The target was a DUF3558 family protein from Rhodococcus gannanensis: MVAGFVFTSVLLVGCGTETVSGEAVGAPESASAGSGPFDGCVGIPDEALAAAGLDPTKKAPDEESGTLGWTICTVEGDGVYLMIAGTDMTLDGVRADSLTIDHRDVEVAGRLAVQHRRLYDTVEESCILAFGSAQGVTMLRLDAKLSNSDPGDLCLSLSDRAVGLVPYLPS

The starting design was a 67-residue minibinder: MKLRKIRTKGAAQILLDEETNTVYIFYPQREYKAYLDDDGKIYPEEDTDLPEKTFKKSAKKVLEALK

Predicted starting complex, target first:
Amino acid sequence: MVAGFVFTSVLLVGCGTETVSGEAVGAPESASAGSGPFDGCVGIPDEALAAAGLDPTKKAPDEESGTLGWTICTVEGDGVYLMIAGTDMTLDGVRADSLTIDHRDVEVAGRLAVQHRRLYDTVEESCILAFGSAQGVTMLRLDAKLSNSDPGDLCLSLSDRAVGLVPYLPS
Amino acid sequence: MKLRKIRTKGAAQILLDEETNTVYIFYPQREYKAYLDDDGKIYPEEDTDLPEKTFKKSAKKVLEALK
Repeated sequence: MVAGFVFTSVLLVGCGTETVSGEAVGAPESASAGSGPFDGCVGIPDEALAAAGLDPTKKAPDEESGTLGWTICTVEGDGVYLMIAGTDMTLDGVRADSLTIDHRDVEVAGRLAVQHRRLYDTVEESCILAFGSAQGVTMLRLDAKLSNSDPGDLCLSLSDRAVGLVPYLPS
Repeated sequence: MKLRKIRTKGAAQILLDEETNTVYIFYPQREYKAYLDDDGKIYPEEDTDLPEKTFKKSAKKVLEALK
């Protein structure tokens, strides 16, 4: 009588289910919300956007998000748009990009940023702050709306708005 | 060269050279070209590596601005 193989499944099988915390470690996608470039629509709270003078009810992923590896959030403000882009560039790459001009290292909320502008934009049309991190470069670009008849210097405006946003950018 | 800016909110800066009907599509560190023909259609430069979906979005913005 060999009744001995109850398959109990052991069970031991159960041993195969040993815990493995390591395995739990192996499947943390829910925790890897930042596996791609920074997403400013998710990573910056609505109240910080509002404090920066933007309208978080007019926040959306840009239609070009995902293009060439960029993750892009656009938020509307009064007379302006803010683009928040996560990229895999480096700050040295930003400084070396010949399609941009007027590069200048500045400090915003205690962090180094490269202030610059696209080659064909004027200071009343746009300004960009690029912040480096272990994840790549996060860019904040402020653009004046075409209907804005008195936009002023957008680099000054962008620096003022960015002070409350910088704590939420990756480092 | 007689450049016209096509204003856009996305990452691309788009310019049309009205003398040659060349469309320049600039992303950071990357330049792409396309051409506007006499029928009002836009074709990418031969052998471009600009993804087709991205090109179509840029071309649509140029055509909307020309209307």

The site combined exposed hydrophobic side chains (L68, W70, L99, Y120, L146) with acidic loops (D62 to E64, D121, E125) and the arginines R118 and R141. The binder's strands lay against target Y120, its loop at P28 and Q29 reached toward W70 and D97, and its helix met E63 and E64. All complexes described here were modeled, so both structures and binding outcomes are predictions, not measurements.

Each candidate was compared with the parent, the best design up to that point. Mutations always refer to the binder.

With Q29N, the complex was predicted to form less readily. Loop residue Q29 had hydrogen-bonded to target G93 and D97. Asparagine, one methylene shorter, still touched M89 and D97 but made neither bond, suggesting that reach mattered here.

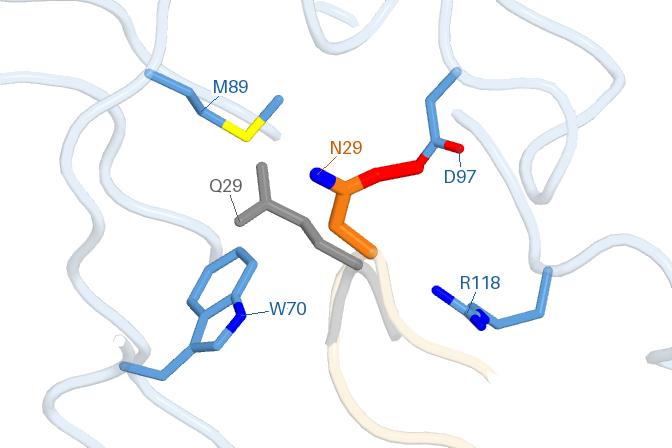
Q29N near target W70, M89 and D97, with the old binder overlaid on the new pose, the old side chain gray, the new one orange and target residues blue. These views use one predicted model apiece and draw its polar contacts as dashes; the text goes by what most predictions agree on, which may be fewer bonds.

L15I, in the second strand, was predicted to reduce affinity sharply. Both side chains touched target Y120, but the pose shifted, separating binder F26 from target L99 and breaking the hydrogen bond from binder K57 to the E63 backbone. Isoleucine branches closer to the backbone and may have fitted this spot poorly.

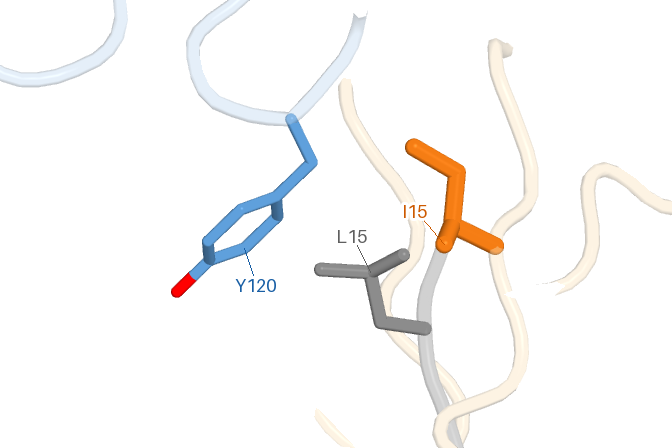
L15I beside target Y120.

R7K left predicted binding flat against the parent. In the first strand, arginine had bonded to the target's A144 backbone and rested on L146, whereas lysine held no steady contact. Binder K5 took up packing against L146 and E125, perhaps offsetting this and other losses. The parent was kept.

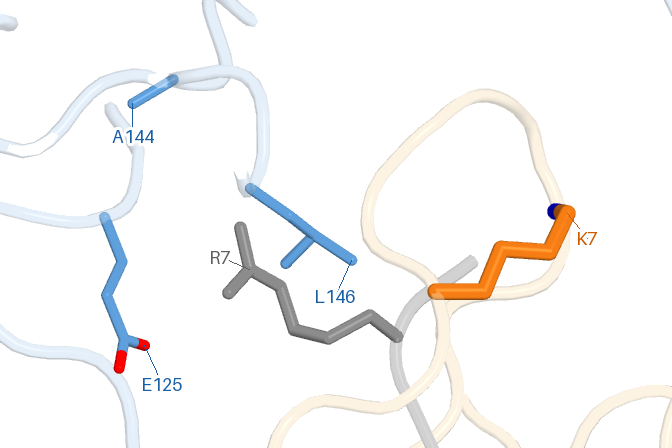
R7K near target E125, A144 and L146.

When Q13S was made, predicted affinity slipped. Glutamine in the second strand had lain against target R118 and Y120. Serine gained a hydrogen bond to R118 but no longer reached Y120, and binder L15 lost that ring too. The new bond apparently did not make up for the lost packing.

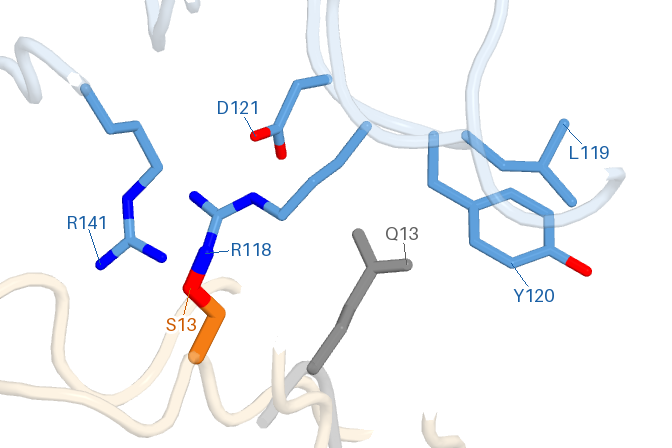
Q13S with target R118, Y120, D121 and R141.

With R7M/R30L/P51V, the complex was expected to form far less readily. The mutations replaced the arginine bonded to target A144, another that grazed L68 and L99, and a loop proline resting on L68. No reliable pose emerged, so the loss could not be traced to any one of them.

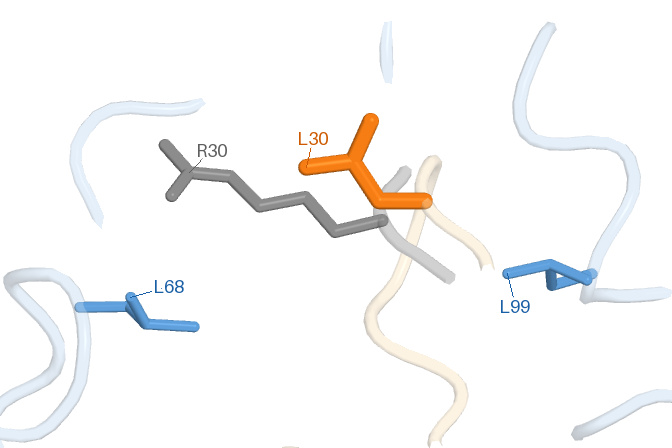
R30L near target L68 and L99, with the variant overlaid on the parent's pose.

K9L was affinity-neutral in the model and was not retained. The loop lysine had lain across target T74 and Y81, while leucine only brushed E64. New packing of binder Y27 on W70 and Y32 on L68 may have compensated.

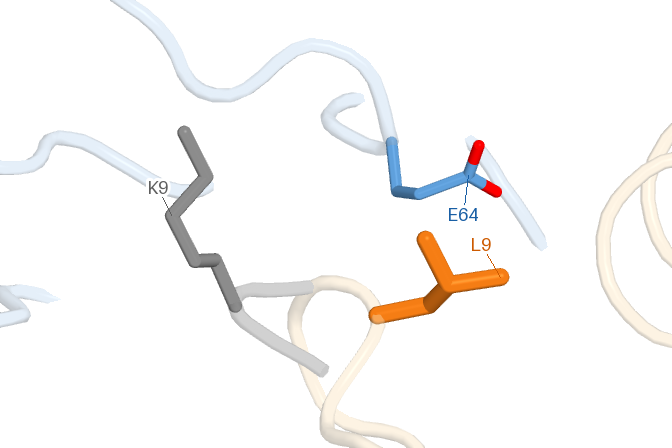
K9L near target E64, with the old binder overlaid on the new pose.

K5V/R7L/Q13L sent predicted binding far below the parent's, leaving no dependable pose. Binder K5 had formed salt bridges with target D121 and E125, R7 had bonded to A144, and Q13 had lain against R118 and Y120. Putting hydrocarbon side chains along this charged surface plausibly cost too much polar pairing, though the individual effects could not be separated.

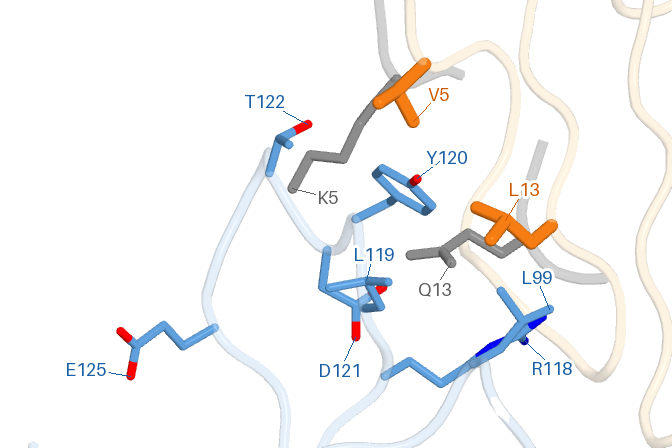
Q13L and K5V with target R118, Y120, D121 and E125.

On making P28H, predicted affinity fell. Proline had packed against target W70 and M89, and histidine lay against W70 and L68 instead. Next door, binder Q29 lost its hydrogen bonds to G93 and D97, suggesting that the larger ring displaced the loop.

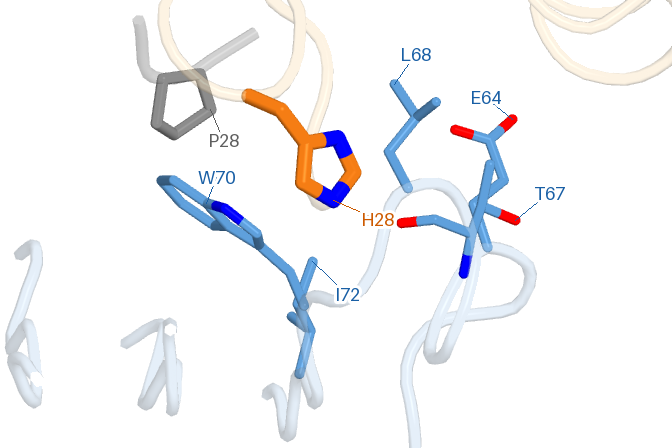
P28H among target E64, L68, W70 and I72, with the old binder overlaid on the new pose.

With I14V, the complex was predicted to form more readily, and this candidate became the parent. Neither side chain at this second-strand position made steady contact with the target. Elsewhere, binder K5 gained packing on E125, Y27 on W70 and Y32 on L68, while K57 lost its bond to E63. Any benefit was probably indirect, through how the binder's sheet settled.

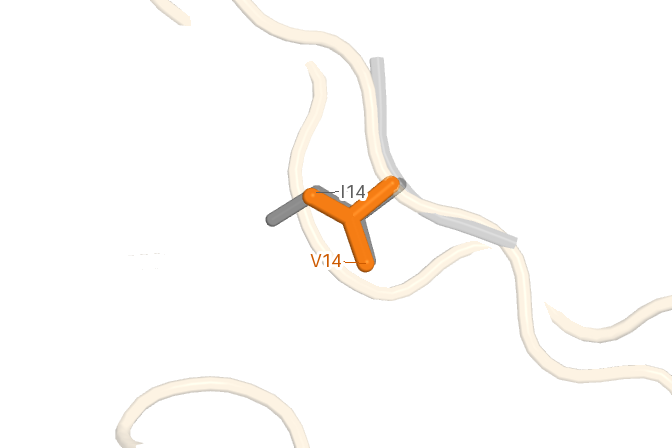
I14V, with the old binder overlaid on the new pose and no target residue close enough to show.

Q29N, now on the I14V parent, was again predicted to reduce affinity. Glutamine had hydrogen-bonded to target D97, whereas asparagine lay against W70 and M89 without that bond. Losing the D97 bond in both backgrounds strengthened the case for the longer amide.

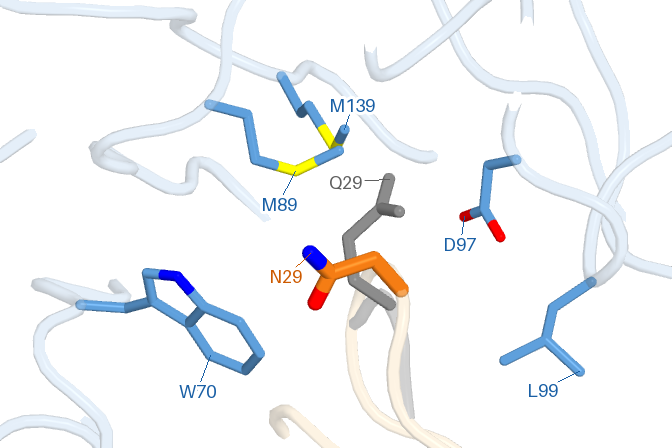
Q29N with target W70, M89, D97 and L99.

L3F kept modeled binding level with the parent's and was set aside. Leucine and phenylalanine both rested on target Y120 from the first strand, so an aromatic ring seemed to add little to what leucine already supplied.

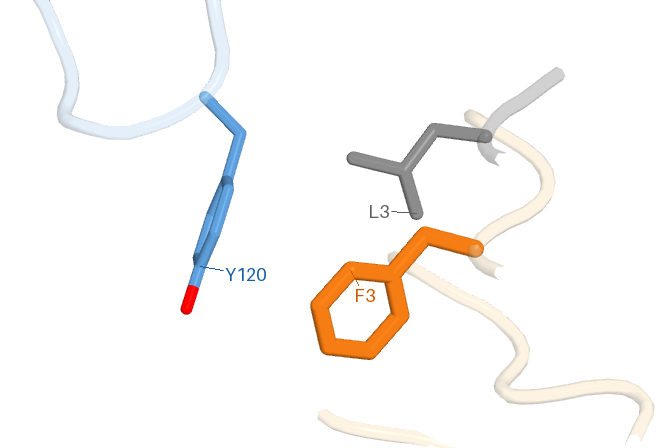
L3F beside target Y120.

Where T8A was made, predicted affinity was preserved, and the parent stood. The loop threonine had only skimmed target Y81, R141 and D143 to L146. Alanine settled against Y81 and L146, but binder K5 lost its salt bridge to E125, so gains and losses may have canceled.

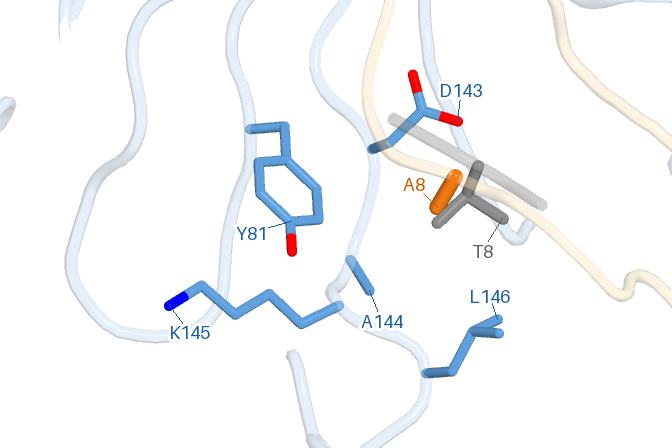
T8A near target Y81, D143, A144 and L146.

With Y24V, the complex was predicted to form much less readily. Neither residue touched the target steadily from the third strand, so direct contacts did not explain the drop. Binder Y27 and Y32 lost their packing on W70 and L68, and K5 came close to the like-charged R118. The tyrosine may have been supporting the binding face.

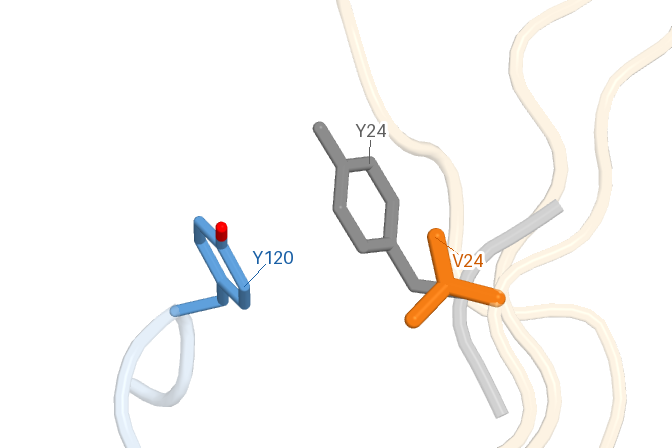
Y24V with target Y120.

P28A was an affinity-enhancing change in the model and joined I14V in the parent. Proline had packed on target W70. Alanine kept that contact, added L68 and made a backbone hydrogen bond to W70, while neighboring Y27 bonded to D62 and Q29 gave up some packing. Replacing proline frees a backbone NH, and unlike histidine, alanine may have been small enough to let the loop sit close.

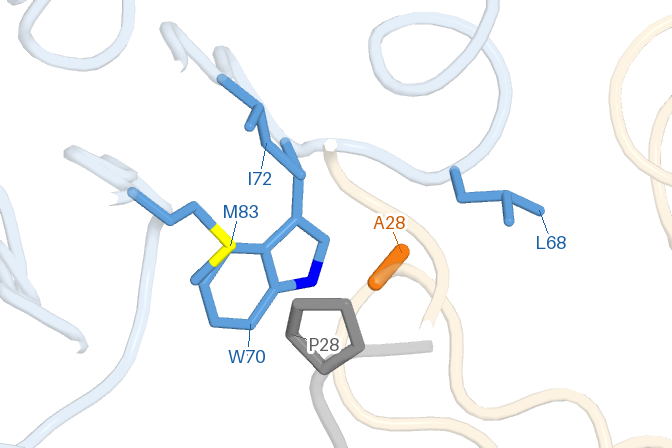
P28A among target L68, W70, I72 and M83.

L3R/T8D/A11F put predicted binding well below the parent's. Arginine at position 3 scarcely reached target Y120, where leucine had packed. Aspartate at 8 bonded to the backbone of L146 instead of A144. Phenylalanine at 11 spread over A60 to D62 and T74, losing the I72 contact that alanine had made. Lost packing or crowding could have contributed, but no mutation was isolated.

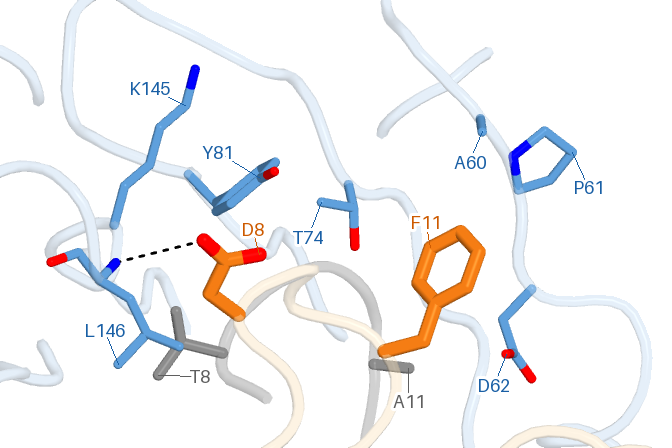
A11F and T8D with target A60, P61, D62, T74 and L146.

With T22I, predicted affinity held steady. Neither side chain at this third-strand position engaged the target, and no other contacts changed. The mutation was not kept.

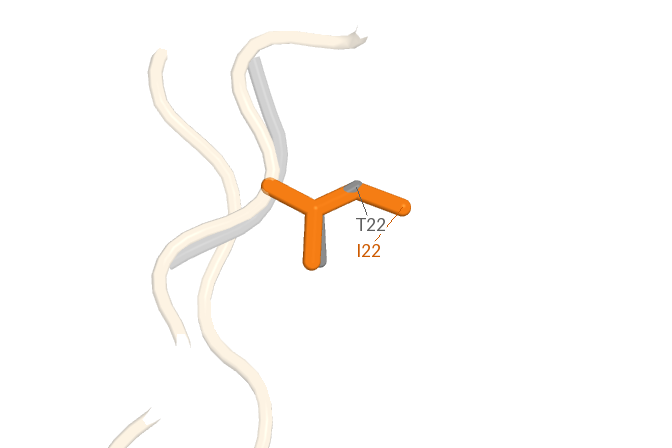
T22I, with no target residue close enough to show.

After F26L, the complex was expected to form about as readily, leaving the parent in place. Phenylalanine in the third strand had covered target R118 and Y120, and leucine kept only Y120. Binder L15 and E31 also engaged that tyrosine, perhaps making up for the smaller side chain.

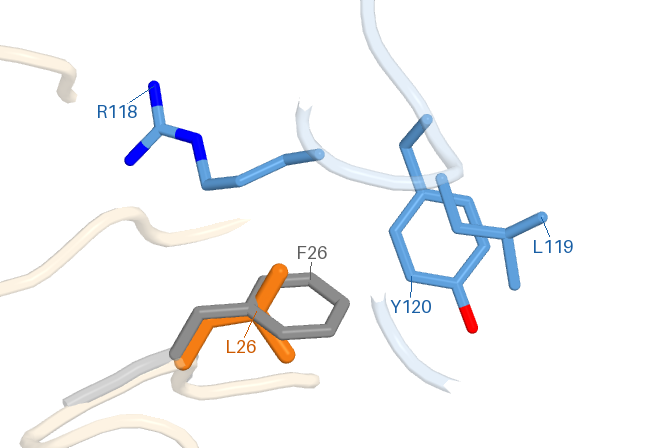
F26L beside target R118, L119 and Y120.

R7K/Q13D/K60E was predicted to enhance affinity and became the parent. Glutamine at 13 had hydrogen-bonded to target R118 and D143. Aspartate formed salt bridges with R118 and R141, although it also sat near the acidic D121 and D143. Position 7 only grazed L146 before and after, and helix position 60 made no steady contact. The salt bridges offered the likeliest explanation, especially as R7K had been neutral earlier, but Q13D was never tested alone.

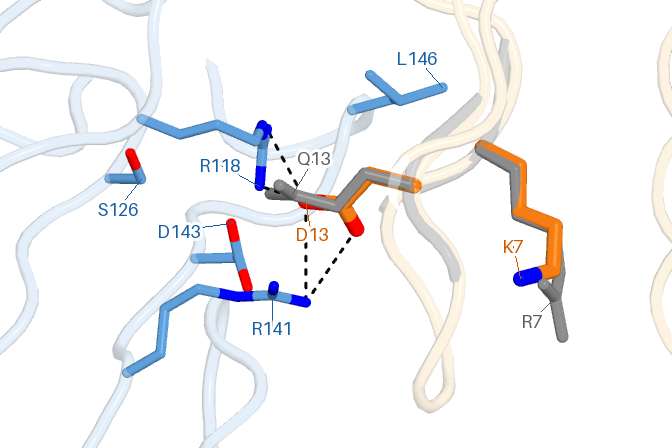
Q13D and R7K with target R118, R141, D143 and L146.

M1R/A28G/D49L drove predicted binding far down. Arginine lost the packing that methionine had made on target Y120, and binder L3 left that ring as well. Glycine kept the backbone bond to W70 but lacked alanine's packing on L68 and W70. Position 49 lost a faint touch on L68. Reduced coverage of the hydrophobic surfaces was a plausible cause, though the blame could not be divided.

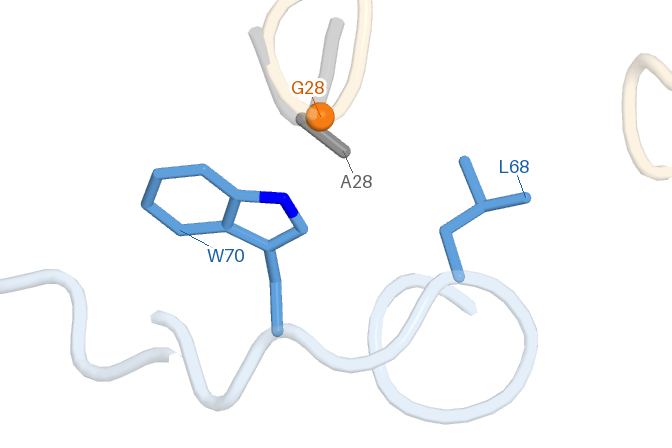
A28G beside target L68 and W70.

The best design carried R7K/Q13D/I14V/P28A/K60E, had a confidently modeled interface, and was predicted to bind far better than the start: MKLRKIKTKGAADVLLDEETNTVYIFYAQREYKAYLDDDGKIYPEEDTDLPEKTFKKSAEKVLEALK

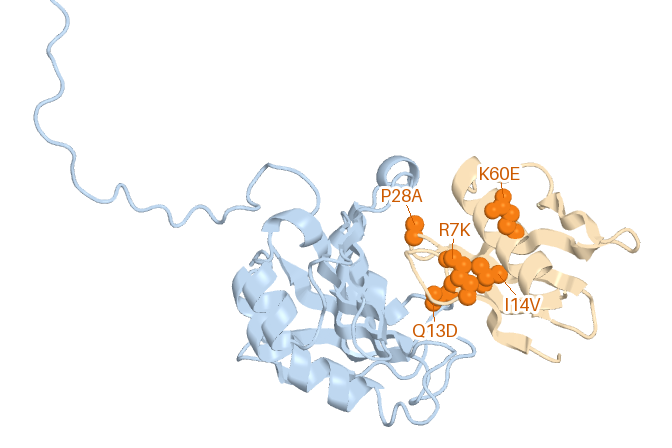
The final complex, with the target pale blue, the binder pale orange and the side chains that differ from the start as orange spheres.

Overall, the predictions favored a binder that covered the target's hydrophobic patches and matched the charges between them. At Y120, the coverage came from binder M1, L3 and F26, with leucine or phenylalanine serving about equally at 3 and 26. At L68 and W70, the preferred residue at 28 was alanine, offering a methyl group for packing and a backbone free to hydrogen-bond. Beside it, Y27 bonded to target D62 and S65, and position 29 favored glutamine, long enough to reach D97.

The favored charge pattern placed binder K5 against target D121 and E125, an aspartate at 13 against R118 and R141 (supported only within a combined change), and helix residues K53 and T54 against E63 and E64. Behind the interface, the models preferred valine at 14 and leucine at 15, with tyrosine kept at 24. They argued against isoleucine at 15, valine at 24, histidine at 28, asparagine at 29 and serine at 13, and against replacing several polar interface residues with hydrophobic ones at once.